The target is a DUF1997 domain-containing protein from an Anaerolineales bacterium.

Target sequence: MDMGRIVQFLPHISMVSANGSHFYRLAYETVELGAYHIRILCDVEAVHDASYELLRFQPVELSPDVPAKAGFNSAVTRGFYRSESYFVSEGEQTRIEYSLQLHADLPTPIALKVVPGSVLNKIAQNITNWRIKEIAGGFIEGSIAYFPQWLHENQFRIS

Starting minibinder sequence: MIKIDYDEREKLIVNYSKDPDVLKLVYLDLIIAYFLFAESGDEEGAKKVKELIERFQEEFKRLRN

A model of the two together, with the target as the first chain:
């Protein structure tokens, strides 16, 4: 799978590296509160099982390691990303069982260390919730326009 | 240390409206699943997922209005 084609349409997401067709290092990058540069790297394995109509992304450890670091107005860390989609046909309807877990421990930028940690955590959670919606929404806009082209290209690859 | 956590779990029936933001997360996984089934040669799986993708696209067009 060419993850690079998918991430083009995901705001704030880029592919740092790929190892074969199922291991990826993805980067989430934003500027928050107008000033703070945040970078979170997630190493994932894509697993699918056609017998159960299952797609899973699960965390793995890829090289090189990325130590958590904070600068004056910046932070870099590794994140945990796990998702699972399971599809069940029920006549005219399809039931989808979906889960997504994200976790990261972000070192506090030096400029923010005067702020109580509990306040920073609340702010970060609100930002995270909003950014997840922004990323999914941006993907919808781009992918609908390009899906017919992707089908044509994949029909060639299937054969 | 700033702790970031997000946990979403949902059971959806495609033809019945749920939280639009959750539907968008599911749609991303459907697109990825399509490519994985197609690359592995699972024509039946790819067709099923393609139909789901098209239903989701119609739902999103309806919600824009």
């Amino acid at each position: 799978m060419d993850m690079g084609r998918i991430v083009q349409f995901l705001p704030h997401i880029s592919m740092v590296s790929a190892n074969g067709s199922h291991f990826y290092r993805l980067a989430y990058e934003t500027v928050e509160l107008g000033a703070y540069h945040i970078r979170i790297l997630c190493d994932v394995e894509a697993v699918h099982d056609a017998s159960y109509e299952l797609l899973r992304f699960q965390p793995v450890e890829l090289s090189p390691d990325v130590p958590a670091k904070a600068g004056f107005n910046s932070a870099v860390t590794r994140g945990f990303y796990r998702s699972e989609s399971y599809f069940v046909s029920e006549g005219e309807q399809t039931r989808i069982e979906y889960s997504l877990q994200l976790h990261a421990d972000l070192p506090t930028p030096i400029a923010l260390k005067v702020v109580p940690g509990s306040v920073l955590n609340k702010i970060a959670q609100n930002i995270t919730n909003w950014r997840i919606k922004e990323i999914a929404g941006g993907f919808i806009e781009g992918s609908i326009a390009y899906f017919p082209q992707w089908l044509h290209e994949n029909q060639f690859r299937i054969s | 240390m700033i702790k970031i956590d997000y946990d979403e779990r949902e059971k959806l029936i495609v033809n019945y409206s749920k939280d639009p933001d959750v539907l968008k997360l599911v749609y991303l996984d459907l697109i990825i699943a399509y490519f994985l089934f197609a690359e592995s040669g699972d024509e039946e799986g790819a067709k099923k997922v393609k139909e789901l993708i098209e239903r989701f696209q119609e739902e999103f067009k309806r919600l824009r209005n």

All structures and binding effects described here are predicted by computation, and none has been measured in a laboratory.

## Mutant 1

The mutations L25→E and D29→N change the binder's first helix. L25 rests against target Y98, L100, I132 and A136, while D29 touches target L55 and hydrogen-bonds to S85.

Predicted binding is reduced, so the starting design remains the parent sequence. The model cannot place this mutant reliably. Burying a charge in leucine's hydrophobic surroundings is a likely cost, though D29→N may contribute.

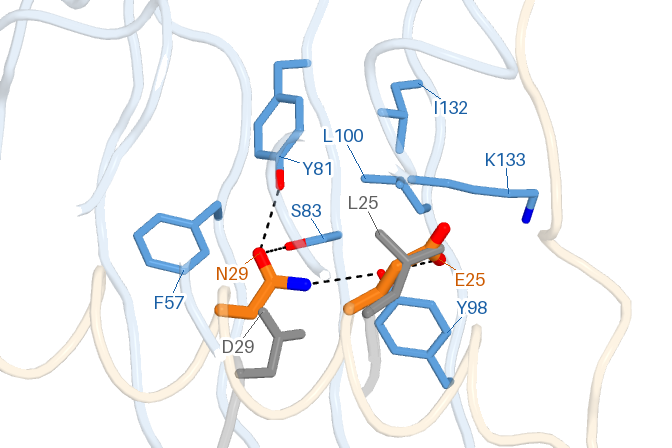
L25→E and D29→N near target F57, Y81, S83, Y98, L100 and I132, with old side chains gray, new ones orange and target residues blue. Only one of the repeated predictions is pictured each time, with dashes for its possible hydrogen bonds; some don't hold up in repeat predictions, and the text doesn't count them.

## Mutant 2

V26→F and I32→F put two aromatic rings on the same helix. V26 contacts target I96 and Y98, and I32 sits among target M1, I6, L55 and F57.

This mutant is inferior by the score and is dropped. Its binding geometry is uncertain, perhaps because one or both rings crowd spaces that suit smaller side chains.

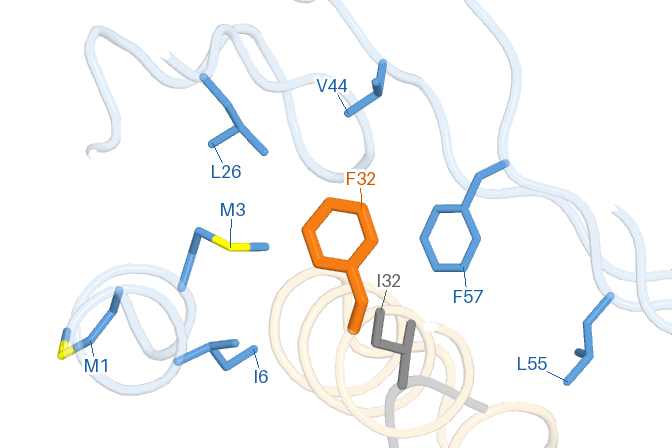
I32→F among target M1, I6, L55 and F57.

## Mutant 3

E10→R alters the binder's strand, and L36→F its first helix. E10 pairs through its backbone with target Y98, while L36 touches target M1 and H48.

Predicted affinity increases greatly, and both mutations enter the parent sequence. R10 keeps the same backbone bond, F36 lies against target H22 and A46, and binder L52 gains contact with target F87. The ring's broad packing surface is a plausible cause, but the charge reversal could also help.

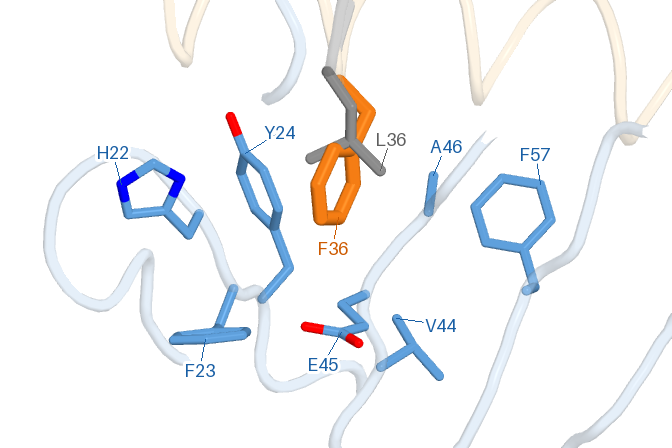
L36→F near target H22, Y24 and A46, with the old binder overlaid on the new pose.

## Mutant 4

D29→L and Y34→V both fall in the first helix, where D29 contacts target L55 and Y34 contacts target L151.

The pair is predicted to diminish binding sharply and is discarded. No dependable pose emerges. Leucine cannot form side-chain hydrogen bonds with the target's nearby hydroxyl groups, and valine lacks tyrosine's reach, so either could be responsible.

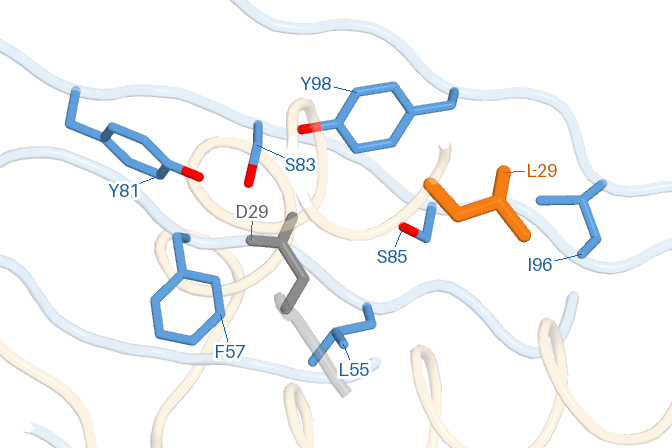
D29→L near target L55, Y81, S83 and S85, with the mutant overlaid on the earlier pose.

## Mutant 5

I2→K in the strand accompanies F56→L in the second helix. I2 pairs with the backbone of target L106 and nestles against L106 and L120. F56 touches target I96.

By the model, this mutant is much less likely to bind, and the parent sequence stands. K2 keeps the backbone bond and touches target G117 and L120, but no longer packs against L106. L56 finds no lasting partner, and binder K3 loses its salt bridge to target D105. Poorer hydrophobic packing at either site may explain the drop.

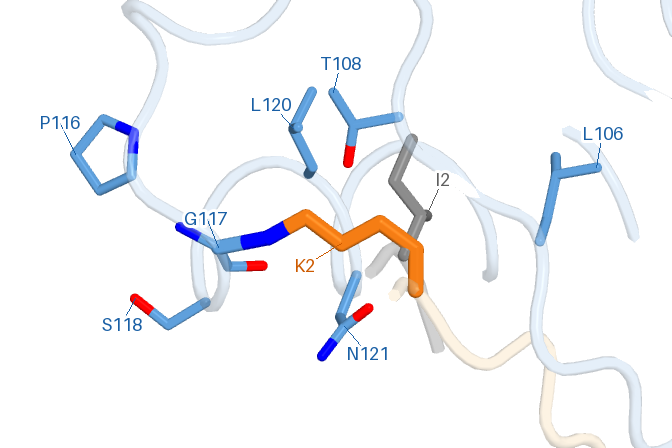
I2→K beside target L106, G117 and L120.

## Mutant 6

R9→K and F60→L are conservative mutations. On the strand, R9 only grazes target Y98 and S99, and on the second helix, F60 brushes target I144.

Predicted affinity decreases steeply, so neither is kept. The model finds no convincing placement, and such light contacts do not explain so large a loss.

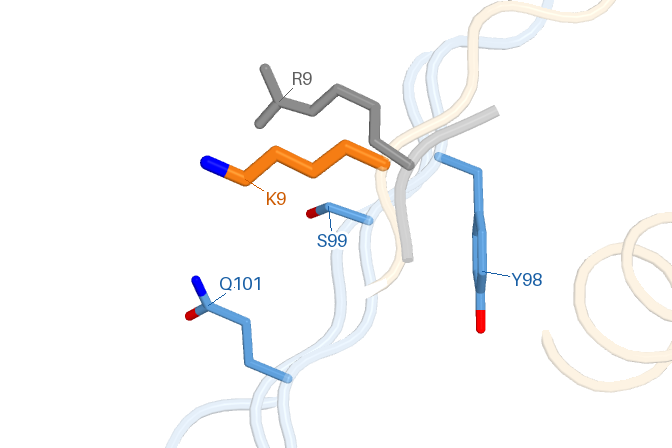
R9→K beside target Y98, S99 and Q101.

## Mutant 7

K3→I removes a charge from the strand, and I32→E adds one to the first helix. K3 forms a salt bridge with target D105 and a backbone hydrogen bond to N121. I32 contacts target I6 and F57.

The mutant is far inferior by the score and is set aside. With no reliable pose, the cause is uncertain, but a carboxylate in a nonpolar pocket is probably costly, and isoleucine cannot make the salt bridge.

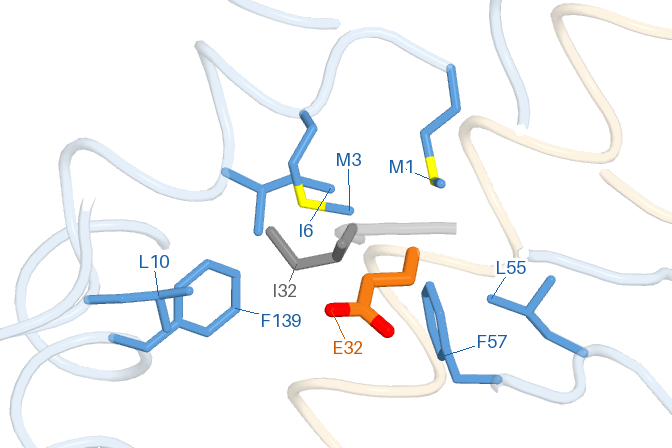
I32→E among target M3, I6, F57 and F139.

## Mutant 8

I2→V shortens the strand residue that touches target L106 and L120. K24→R replaces a first-helix lysine lying across target A136 and I140.

Predicted binding is greatly reduced, leaving the parent sequence in place. R24 retains both contacts, while V2 keeps its backbone bond and its contact with target L120 but stops packing against L106. As with lysine at position 2, that loss may matter, although arginine's effect cannot be separated.

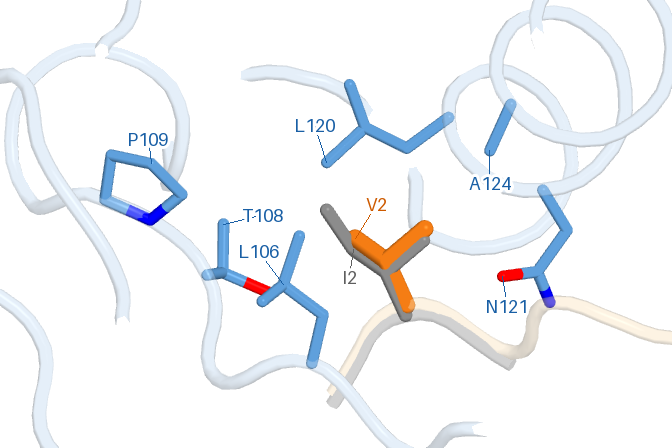
I2→V beside target L106 and L120.

## Mutant 9

K24→A, the only mutation here, trims the lysine over target A136 and I140 to a methyl group.

It is predicted to diminish binding substantially and is not adopted. A24 still touches both residues, and binder D42 gains contact with target Y52, so the contacts offer no clear explanation. Lysine's long chain or its charge may supply something that alanine cannot.

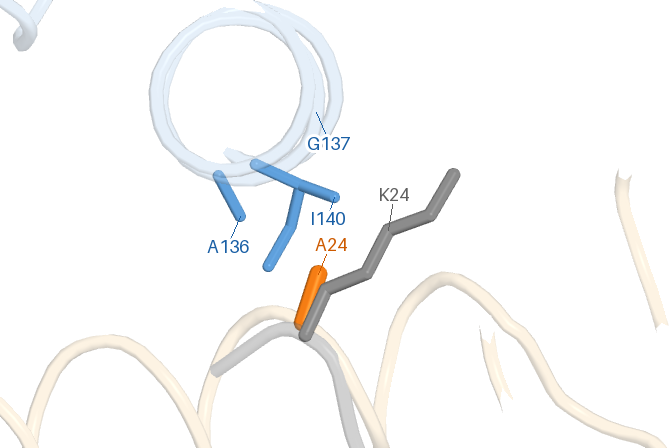
K24→A beside target A136, G137 and I140.

## Mutant 10

Y27→E and E54→K change one residue in each helix. Y27 leans on target F139 and I140, whereas E54 only skims target L151.

The model rates this mutant much less likely to bind, and it is dropped. Its position on the target is unresolved. Replacing an aromatic ring with a charge against a hydrophobic surface is the likelier cause.

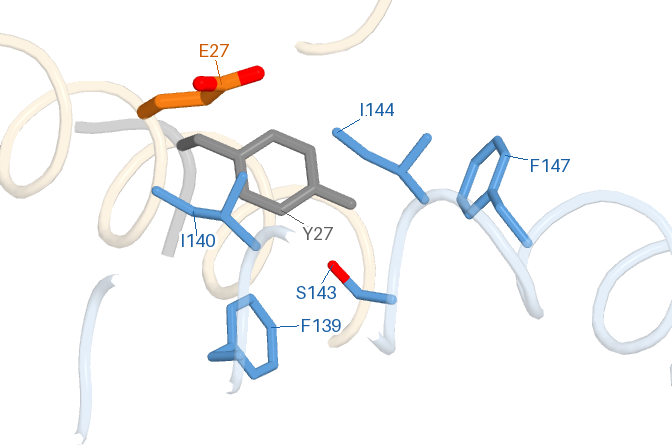
Y27→E near target F139, I140 and S143.

## Mutant 11

Y6→W is paired with K24→F. On the strand, Y6 bonds to the backbone of target L102 and fits among L100, L102 and I132. K24 covers target A136 and I140.

Predicted affinity decreases markedly, and both mutations are rejected. The model settles on no trustworthy arrangement. Tryptophan may be too bulky between the target's strand and helix, or phenylalanine may be a poor substitute for lysine.

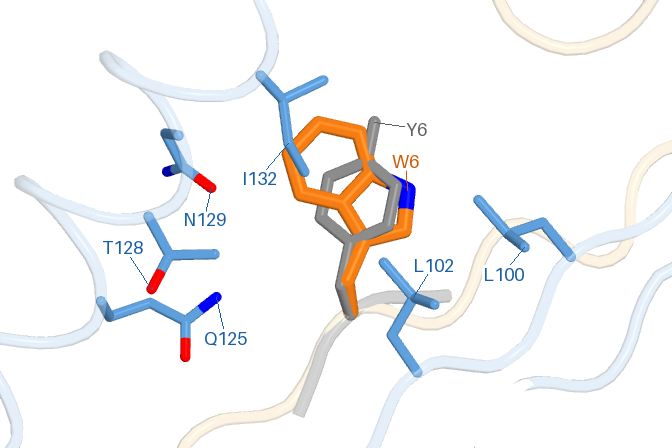
Y6→W among target L100, L102, T128 and I132.

## Mutant 12

Y6→F removes the hydroxyl from the ring beside target L100, L102 and I132. I32→L shifts the branch point of the side chain touching target I6 and F57.

By the score, the result is far inferior to the parent sequence, which stays. Both residues keep their partners, and L32 adds target M3. The contacts leave the loss unexplained, though the hydroxyl or isoleucine's exact shape could matter.

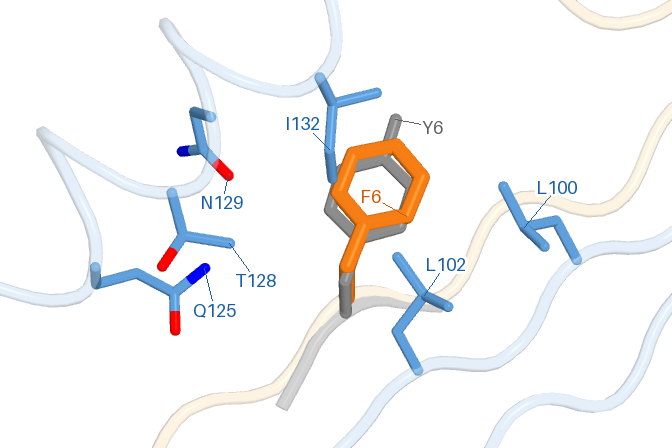
Y6→F among target L100, L102, N129 and I132.

## Mutant 13

F36→L restores the original leucine, and K47→E reverses a charge in the second helix. F36 contacts target H22 and A46, while K47 has no consistent target partner.

Predicted binding is strongly reduced, so F36 and K47 remain. L36 touches target Y24 and F57 instead, E47 finds no steady partner, and binder I32 loses contact with target I6. This supports a role for the ring at position 36, though neither mutant at that site tests it alone.

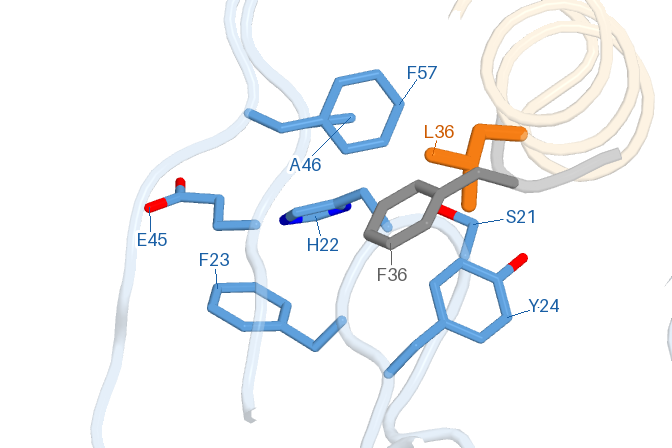
F36→L near target H22, Y24, A46 and F57.

## Mutant 14

K3→R and R64→L lie near opposite ends of the binder's chain. K3 has its salt bridge to target D105 and backbone bond to N121, while R64 just reaches target I140.

Together they are predicted to boost binding, and both join the parent sequence. L64 packs against target I140 and I144. R3 keeps the backbone bond but shows no salt bridge in this structure. Leucine's match to a hydrophobic patch is the more apparent explanation, though arginine may share the credit.

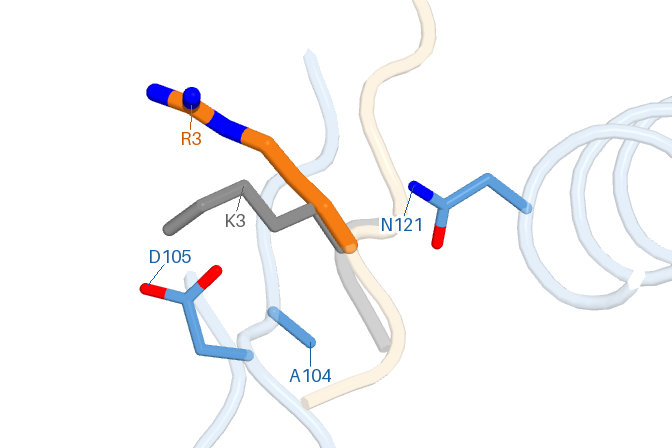
K3→R beside target A104, D105 and N121.

## Mutant 15

L28→I alone changes a first-helix residue that contacts target L10, A136 and F139.

Predicted affinity decreases, and leucine is retained. I28 has the same partners, but binder D21 loses its salt bridge to target K133, and binder Y6 and L25 lose contact with target N129 and A136, respectively. Branching closer to the backbone may shift how the helix sits.

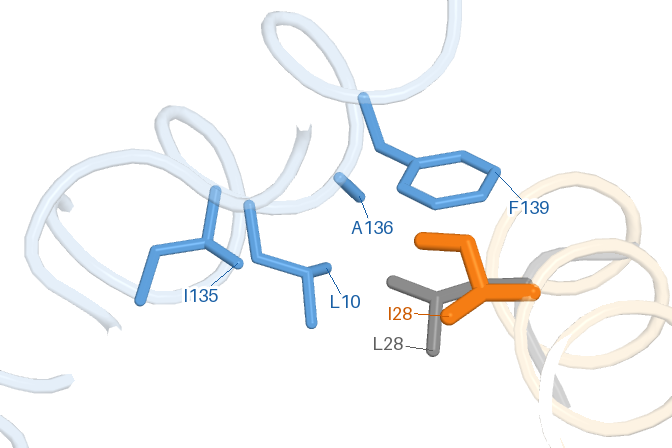
L28→I among target L10, I135, A136 and F139.

## Mutant 16

D5→G is combined with L28→I. On the strand, D5 hydrogen-bonds to target H103 and, through its backbone, to Q125. L28 contacts target L10, A136 and F139.

This mutant is much less likely to bind, by the model, and is discarded. I28 keeps its partners, but G5 loses the bond to target H103, and binder I4 and Y6 lose contact with target T128. The drop exceeds that of L28→I alone, suggesting a cost from the missing bond or glycine's flexibility.

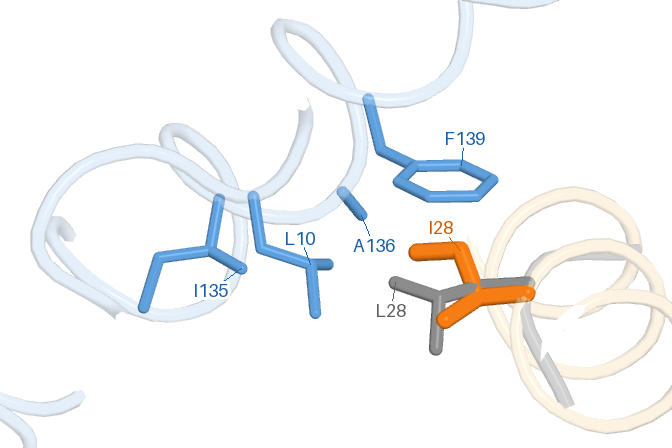
L28→I in mutant 16, beside target L10, A136 and F139.

## Mutant 17

A33→G removes a first-helix methyl group that rests against target L55 and F57.

Predicted binding is improved, and G33 becomes part of the parent sequence. Glycine only grazes those residues, while target H48 trades contact with binder D42 for a hydrogen bond to the backbone of binder G45. Glycine usually destabilizes helices, but here the extra room may let the binder settle more favorably.

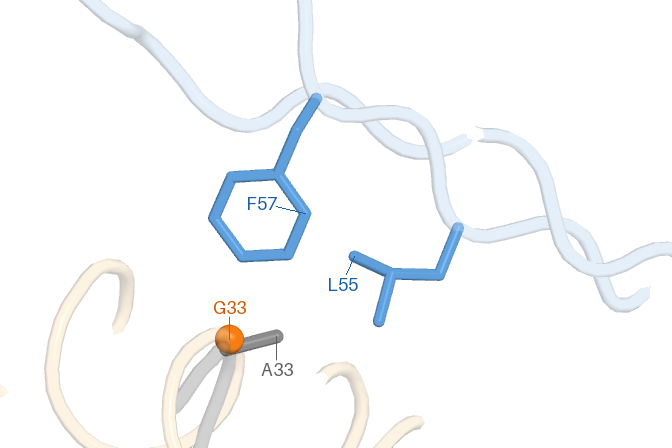
A33→G beside target L55 and F57.

## Mutant 18

E8→V is tried with L28→I. On the strand, E8 pairs with the backbone of target L100, and L28 now touches target L10 and F139.

Predicted binding is essentially unchanged, and the parent sequence is kept. V8 preserves the backbone bond and I28 adds target A136, while binder L25 loses target I132 and A136. Valine's preference for strands may offset a cost of I28, or I28 may be better tolerated alongside G33.

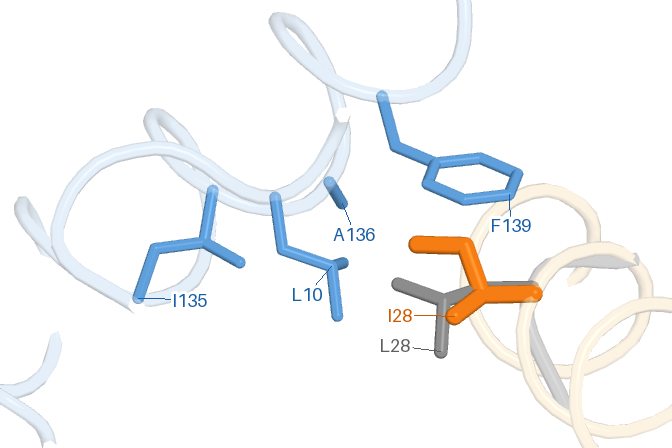
L28→I in mutant 18, near target L10, A136 and F139.

## Mutant 19

K24→M and L28→I sit one helical turn apart. K24 contacts target I140, and L28 contacts target L10 and F139.

The combination is far inferior by the score and is not carried forward. Both new residues add contact with target A136, but binder I32 loses target F139, and binder G45 loses its bond to target H48. Losing lysine may be costly, as it appears to be with alanine, although I28 could contribute.

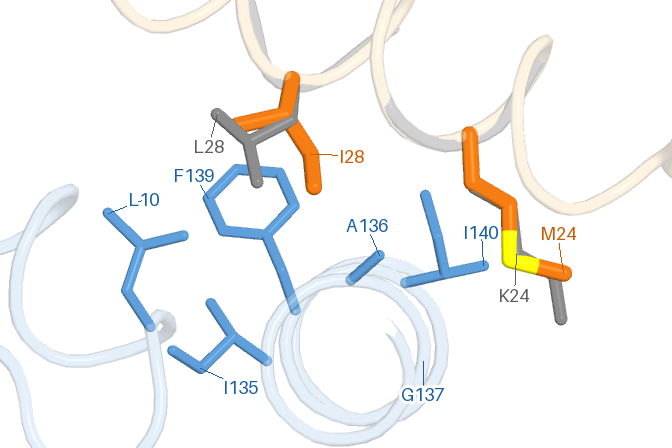
K24→M and L28→I near target L10, A136, F139 and I140.

## What the target wants from a binder

The best design is mutant 17, which carries K3→R, E10→R, A33→G, L36→F and R64→L. It is far superior to the start by the score, and its interface is modelled with confidence.

Final sequence: MIRIDYDERRKLIVNYSKDPDVLKLVYLDLIIGYFFFAESGDEEGAKKVKELIERFQEEFKRLLN

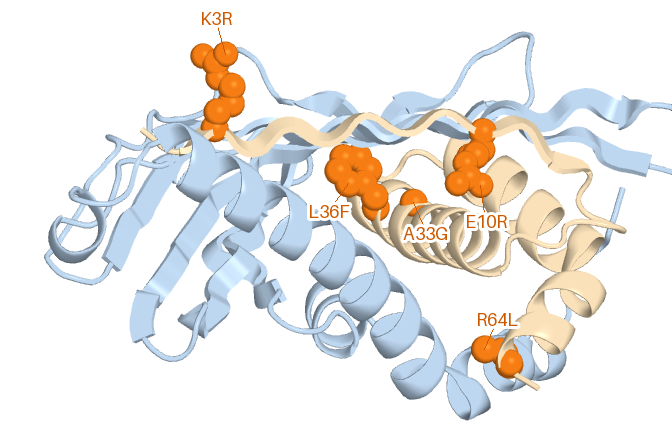
The final complex, with the target pale blue, the binder pale orange and side chains that differ from the start as orange spheres.

The predictions favor a binder strand that extends the target's sheet, pairing backbones from target T94 to L106. Along it, they prefer isoleucine at position 2 against target L106 and L120, aspartate at 5 bonding to target H103, and tyrosine at 6 between the target's strand and helix. Binder R3 forms a salt bridge with target D105 in the final model.

On the first helix, they favor hydrophobic side chains at binder L25, Y27, L28 and I32, which together cover target I6, L10, F57, Y98, F139 and I140. Position 29 suits aspartate, which hydrogen-bonds to target Y81 and S83, and every mutant replacing K24 fares far worse. Glycine is preferred at 33. The favored design also has an aromatic ring at 36 against target H22, Y24 and A46, and leucine at 64 against target I140 and I144, though each arrives with a second mutation.

The predictions argue against charges at the binder's hydrophobic contacts, larger rings at 6, 26 or 32, and glycine at 5, with the caution that this evidence comes from paired mutations. Even conservative replacements that keep their contacts can lower predicted affinity.